# Designing a minibinder against FlbT

The target is the flagellum biosynthesis protein FlbT from Rhodospirillales, or possibly one domain of it.

Target sequence: MPLKITLAPEEKIIVNGAVLANAGHPATLTVLNQAQILRGKDILTEAEATSPATRIYFVLQCLYLFPDRAEDYRRAAEGFLADYAAAAPSGTAIVATIVEQLTAGHIYQALRAARKLLAHEKEILAHVSDPA

Starting design: SEEEEEEEEKLKAQIRLILLKLKGKGSPSAKLQPSDRLSALSSGEPFSSESFERLKREREEIEKNFSDEEKKLFEKVMKLMEKILRRRERRR

This is the structural model for those sequences.
């Protein structure tokens, strides 16, 4: 199915490993074939990966984007996911979903599932200074 | 009560995730490192008075290479552990 993508000025998109940036006015693209796409809002920089869940997301992103080093990234992701589940058992179901997708070779779906882990971590840590 | 136990589990998860954040710069050496001192707690070691006292004794060494931001996070860990222990004392 054709996918329409609207890019804001300066918005980045990764298409099959190539990084494109919209240098001008808002533009709409139609993707006519199958392609691996990661939009700028879904791209996490290494500097932003400062927490357990964001580190998981970053490594899964690397696994998706850089197949030449897939074994290293997969091993790191599995270690970080185990650490997360041990630290925060309420997130075990989310971790299990990510692991299931990784085992099935569905890297993009694993990355999408990891967005739920980001939200889970944010919820837990949102009340760090809460006295109650 | 169920509400008190749920709150304690949330506090534990907060502590463990912060510790995991602080551990996040892995050491290539297997020697005892500040991150190794934190690993048991981040991976599910029961929070006890003994664990809290150990962290107090070791705090200076654990924080040796921490930035000011990381020291603030560790202080939050210490306060959250104390809160758990005080809540347990109140229930006894």
């Amino acid at each position: 199915m054709p996918l329409k993508i609207t890019l804001a000025p300066e918005e980045k998109i990764i298409v099959n490993g190539a990084v494109l940036a919209n240098a001008g006015h808002p533009a709409t693209l139609t993707v006519l074939n199958q392609a691996q796409i990661l939009r700028g809002k879904d791209i996490l920089t290494e500097a932003e990966a400062t927490s357990p869940a964001t580190r998981i997301y970053f490594v899964l992103q690397c696994l998706y984007l850089f197949p030449d080093r897939a074994e290293d990234y997969r091993r790191a992701a599995e270690g970080f996911l185990a650490d997360y589940a041990a630290a925060a058992p309420s997130g075990t179901a989310i971790v299990a979903t990510i692991v299931e997708q990784l085992t099935a070779g569905h890297i993009y779906q694993a990355l999408r599932a990891a967005r739920k882990l980001l939200a889970h971590e944010k919820e837990i840590l949102a009340h760090v200074s809460d006295p109650a | 009560s169920e509400e008190e136990e749920e709150e304690e589990e949330k506090l534990k998860a907060q502590i463990r995730l912060i510790l995991l954040k602080l551990k996040g710069k892995g050491s290539p050496s297997a020697k005892l490192q500040p991150s190794d001192r934190l690993s048991a707690l981040s991976s599910g070691e029961p929070f006890s008075s003994e664990s809290f006292e150990r962290l107090k004794r070791e705090r200076e060494e654990i924080e040796k290479n921490f930035s000011d931001e990381e020291k603030k996070l560790f202080e939050k860990v210490m306060k959250l552990m104390e809160k758990i222990l005080r809540r347990r004392e109140r229930r006894r």

This 92-residue minibinder lays its first helix across the target. Binder A13, L17 and L20 cover a patch formed by target P52, D83, Y84, A88 and I124. Around them, binder K10 hydrogen-bonds to target H127, while Q14, R16 and K21 bond to the target's backbone at I124, A87 and T50, respectively. Binder I18 and, from the fourth helix, K76 rest against target V128.

Every structure and binding effect here is a model's prediction, presumably a reasonable guess, and none has been measured. Each round makes one or more swaps in the working design, the best binder predicted so far.

Round 1. L17G is predicted to be very harmful. The leucine sits against target P52, Y84, A88 and I124, and with glycine the model cannot place the binder with confidence. Removing the side chain probably empties the middle of the interface, and glycine may also loosen the helix.

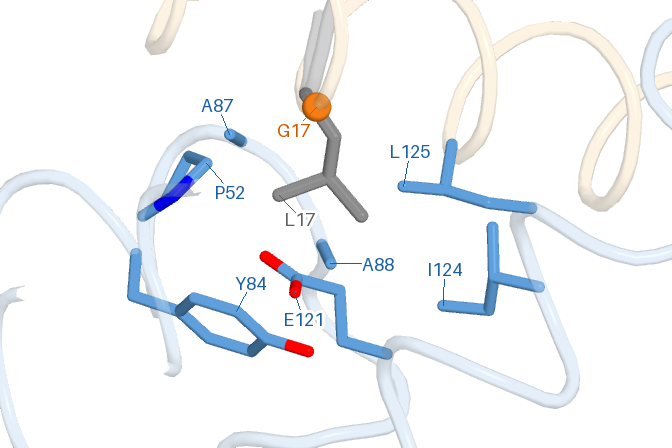
L17G laid onto the earlier design's pose near target P52, Y84, A88 and I124, with the old side chain in gray, the new in orange and target residues in blue. These views use one predicted model apiece and draw its polar contacts as dashes; the description keeps to bonds found in a majority of the models.

Round 2. With R16H and K21L, the design is predicted to bind much worse. Histidine still touches target A87 but lacks the arginine's hydrogen bond to its backbone. Leucine lies against target S51 and P52, giving up the bonds that K21 makes to T50 and R55. The lost bonds may explain the drop, but either swap could be responsible.

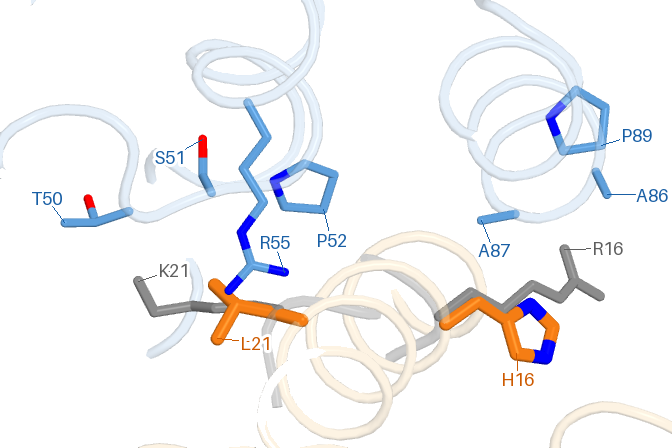
R16H and K21L near target T50, S51, P52, R55 and A87.

Round 3. K21M is computed to be favorable. Methionine gives up the lysine's bond to target T50 but settles against S51 and P52, while its own backbone stays bonded to R55. A flexible, unbranched, nonpolar side chain seems to suit this spot, even though binder K10 loses its bond to target H127. K21M joins the working design.

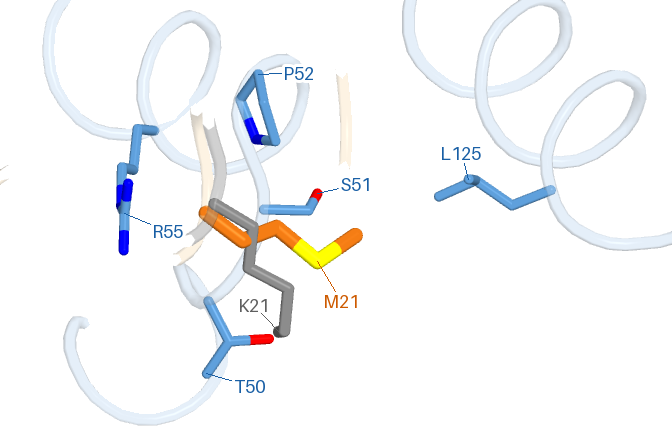
K21M beside target T50, S51, P52, R55 and L125.

Round 4. K10R is predicted to be harmless, with no gain. Lysine now only grazes target I124 and H127, and arginine does the same, so trading one long positive side chain for another seems to matter little. Binder L20 slips off target A87, and the swap is not kept.

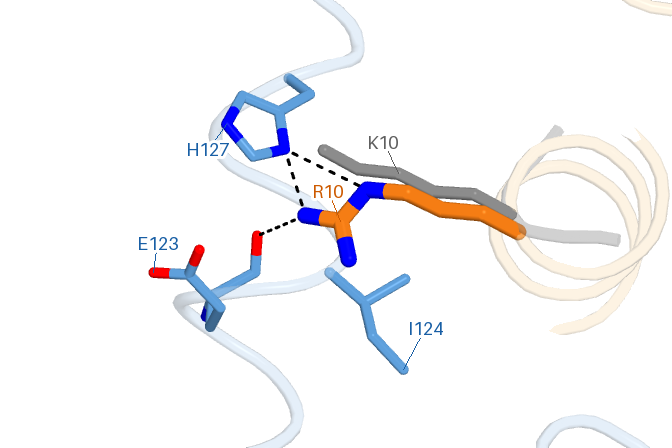
K10R near target E123, I124 and H127.

Round 5. K10E with L17A gives a far poorer predicted binder, with no reliable placement on the target. K10 has little contact to lose, whereas L17 touches target P52, Y84, A88, I124 and L125. Given round 1, the shortened side chain at 17 is the likelier cause, though this pair cannot settle it.

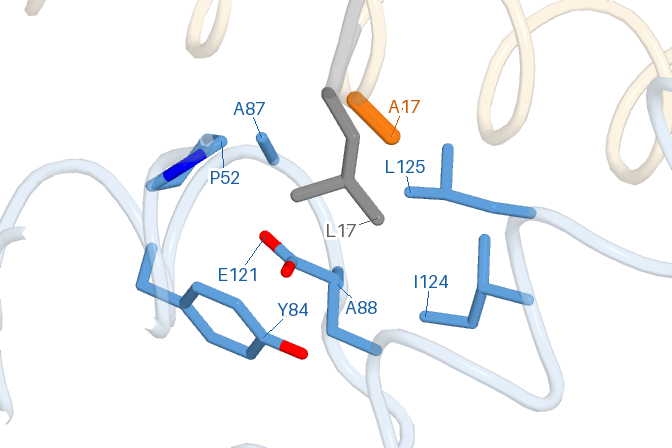
L17A among target P52, Y84, A88, I124 and L125.

Round 6. M21F is predicted to bind worse. The ring contacts target T50, S51 and P52, but the binder's backbone at both 20 and 21 loses its hydrogen bonds to target R55, and L20 leaves A87. A bulky, rigid ring may push this stretch of helix out of position, so methionine stays.

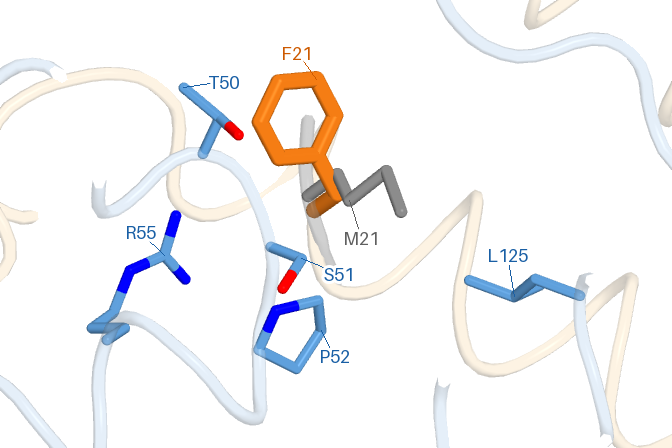
M21F beside target T50, S51, P52 and R55.

Round 7. E7Q is computed to be neutral. Neither glutamate nor glutamine holds a steady contact from this early position in the first helix, which probably explains why removing the charge matters so little. The working design keeps E7.

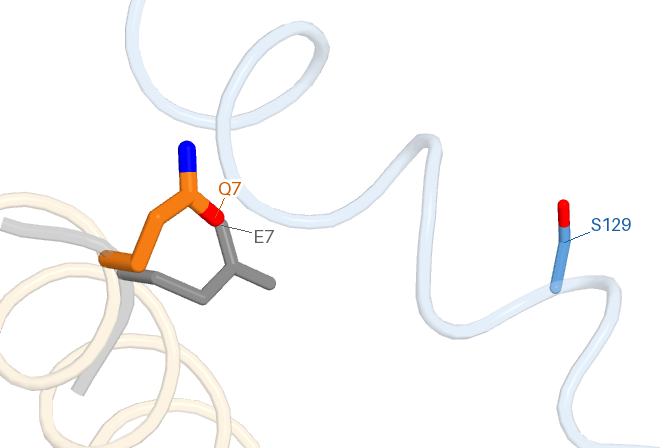
E7Q near target S129.

Round 8. L20I with G44F is predicted to be harmful. Isoleucine keeps the leucine's contacts with target P52 and D83 but loses A87 and the backbone bond to R55, perhaps because it branches closer to the helix. Binder position 44, in a loop, makes no lasting target contact with either residue. Replacing a loop glycine could still strain the fold, so the cause stays open.

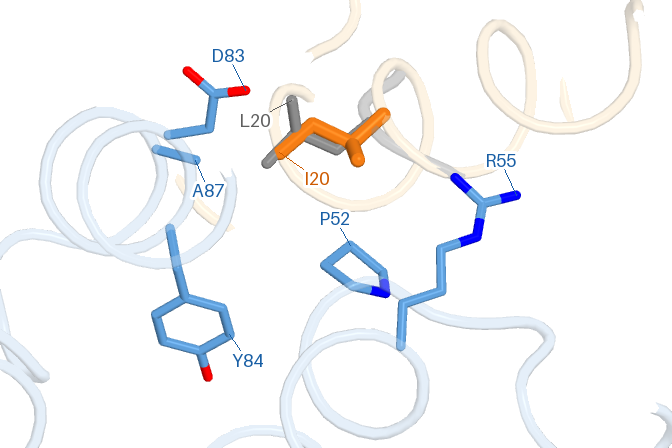
L20I near target P52, R55, D83 and A87.

Round 9. Q14V leaves predicted binding about the same. Valine cannot make the glutamine's hydrogen bond to the backbone of target I124, but it still rests on I124 and V128. That packing may be enough, or a new bond from binder E7 to target H127 may compensate. Q14 stays.

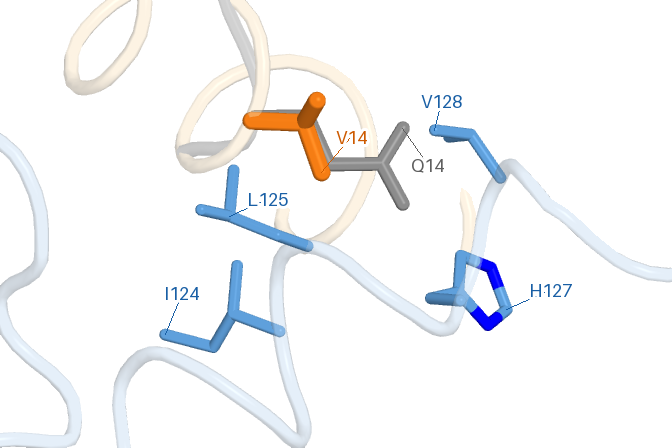
Q14V beside target I124, L125, H127 and V128.

Round 10. K10E is predicted to be harmless, and brings no benefit. Like the lysine, glutamate only brushes target I124 and H127, and it also comes near E123. The swap is not kept, but tolerance of a reversed charge here points to L17A as the problem in round 5.

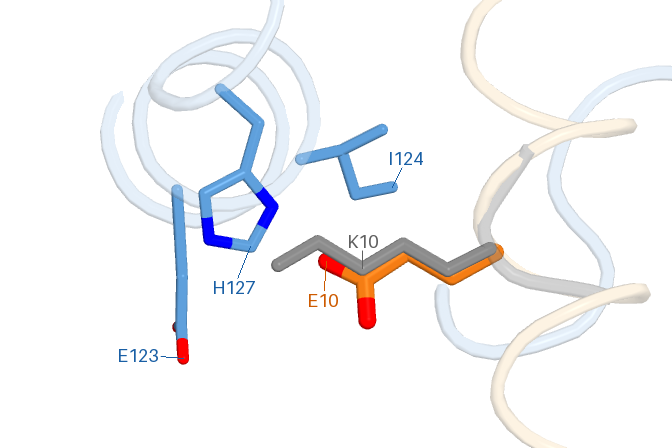
K10E near target E123, I124 and H127.

Round 11. E7D with K83E makes no clear difference to predicted binding. Binder position 7 has no stable contact before or after. On the fourth helix, glutamate loses the touch that K83 makes with target P131, which suggests that this outlying contact is worth little. Neither swap is carried forward.

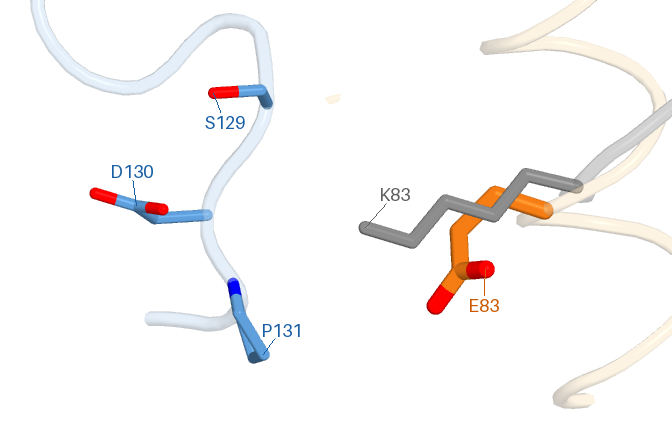
K83E near target S129, D130 and P131.

Round 12. L20A is computed to be unfavorable. Alanine keeps target P52 and the backbone bond to R55 but cannot reach D83 or A87. Its neighbors suffer too, as binder L17 loses target A88 and M21 loses P52. The leucine's bulk seems to help seat this whole stretch of helix.

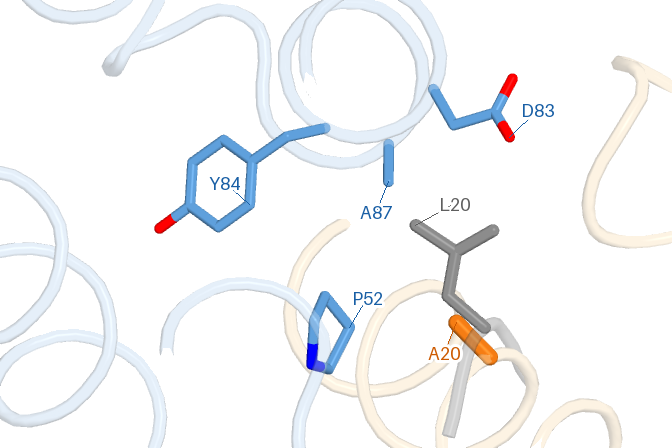
L20A near target P52, D83, Y84 and A87.

Round 13. A13E with K79R is predicted to bind better. Glutamate keeps the alanine's contacts with target A88 and I124, extends to P89 and S90, and hydrogen-bonds to both the backbone and side chain of S90. Serines and exposed loop backbone are natural partners for a carboxylate. Binder position 79 has no steady contact either way, so A13E is the likelier contributor, though it is not tested alone. Elsewhere, binder E7 bonds to target H127 and K83 to S129. Binder Q14 moves its backbone-directed bond from target I124 to L125 and leaves V128, while L17 loses L125. Both swaps enter the working design.

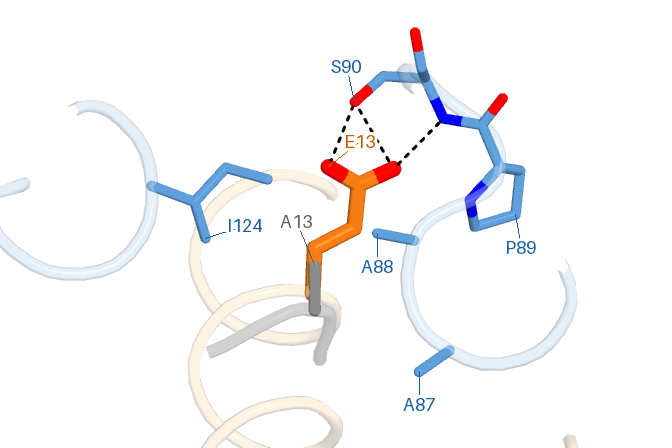
A13E beside target A88, P89, S90 and I124.

Round 14. Q14Y with M21D makes a much poorer predicted binder. Tyrosine lies on target I124, L125 and V128 without the glutamine's bonds to the backbone of L125 and H127. Aspartate forms a salt bridge with target R55 but loses the methionine's contacts with S51 and L125. Binder E7 and K83 lose their hydrogen bonds as well. The salt bridge evidently does not cover these losses, though the two swaps cannot be separated.

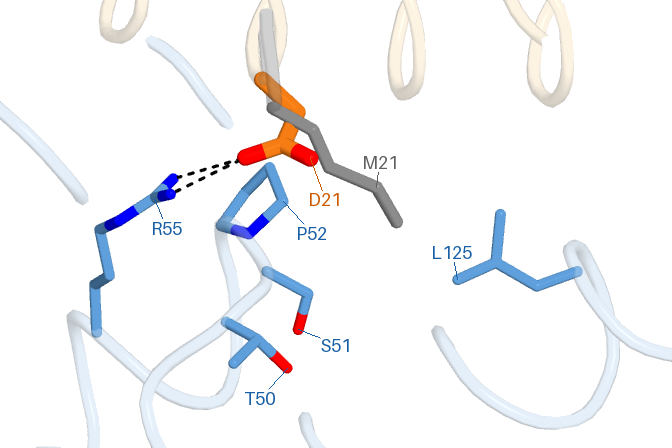
M21D beside target S51, P52, R55 and L125.

Round 15. E7R with R16H is computed to be unfavorable. Arginine at 7 loses the glutamate's bond to target H127 and its contact with S129, while histidine at 16 this time keeps both the packing and the bond at target A87. Binder Q14 shifts back toward target I124, and K83 loses its bonds to S129 and D130. The visible changes point toward E7R, but R16H is also part of the drop in round 2, so neither is cleared.

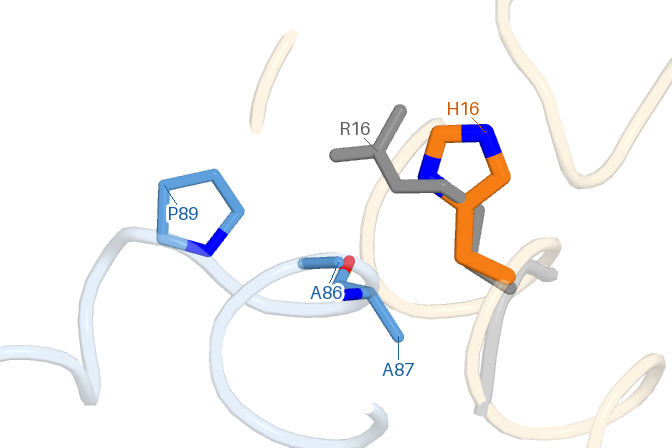
R16H near target A86, A87 and P89.

Round 16. M21Q is predicted to bind worse. Glutamine bonds to the backbone of target T50, as the original lysine does, and retains S51 and the bond to R55. However, it loses the methionine's contacts with P52 and L125, and binder K83 again lets go of target S129 and D130. With the two side chains so similar in size, the result suggests that nonpolar packing is worth more here than an extra hydrogen bond.

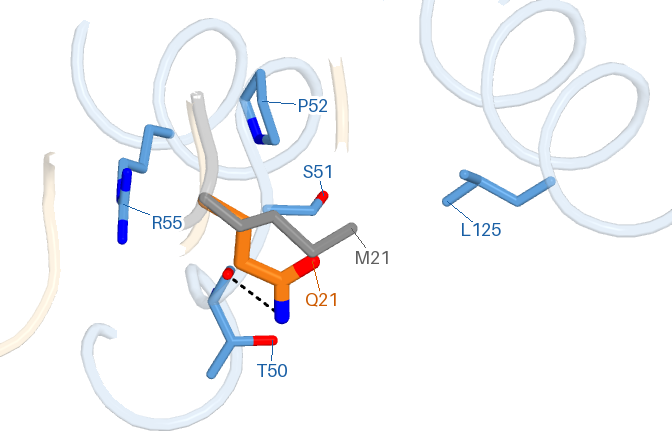
M21Q beside target T50, S51, P52, R55 and L125.

The best design overall comes from round 13 and carries A13E, K21M and K79R. It is predicted to bind far better than the start, and its interface is modeled with confidence.

Final design: SEEEEEEEEKLKEQIRLILLMLKGKGSPSAKLQPSDRLSALSSGEPFSSESFERLKREREEIEKNFSDEEKKLFEKVMRLMEKILRRRERRR

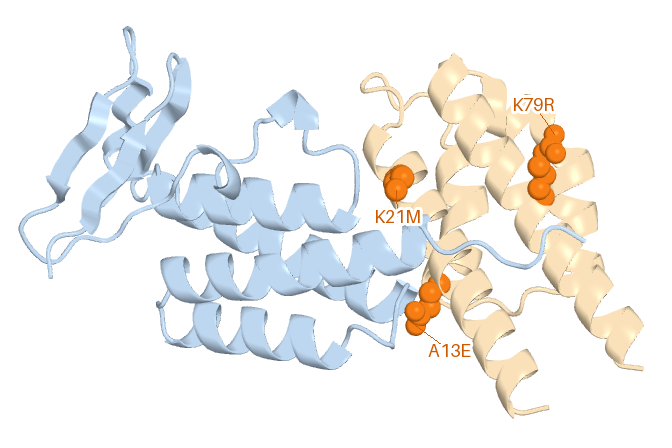
The whole final complex, with the target in pale blue, the binder in pale orange and side chains that differ from the start as orange spheres.

For this target, the predictions favor a helix whose nonpolar side chains gather around target P52. Binder position 17 needs bulk like leucine's to fill the space between target P52, Y84, A88 and I124, and leucine is also preferred at 20, reaching target D83 and A87. At 21, methionine does better than lysine, glutamine or phenylalanine, covering target S51, P52 and L125 while the helix backbone bonds to R55.

Around that core, the predictions favor polar side chains that reach the target's loops: probably glutamate at 13 for target S90, and more tentatively arginine at 16 for A87 and glutamate at 7 for H127. Position 14 accepts glutamine or valine, and 10 tolerates either charge, at least before the round 13 swaps. The main things to avoid are shrinking 17 or 20, putting a rigid ring at 21, and trading that position's nonpolar packing for a polar contact.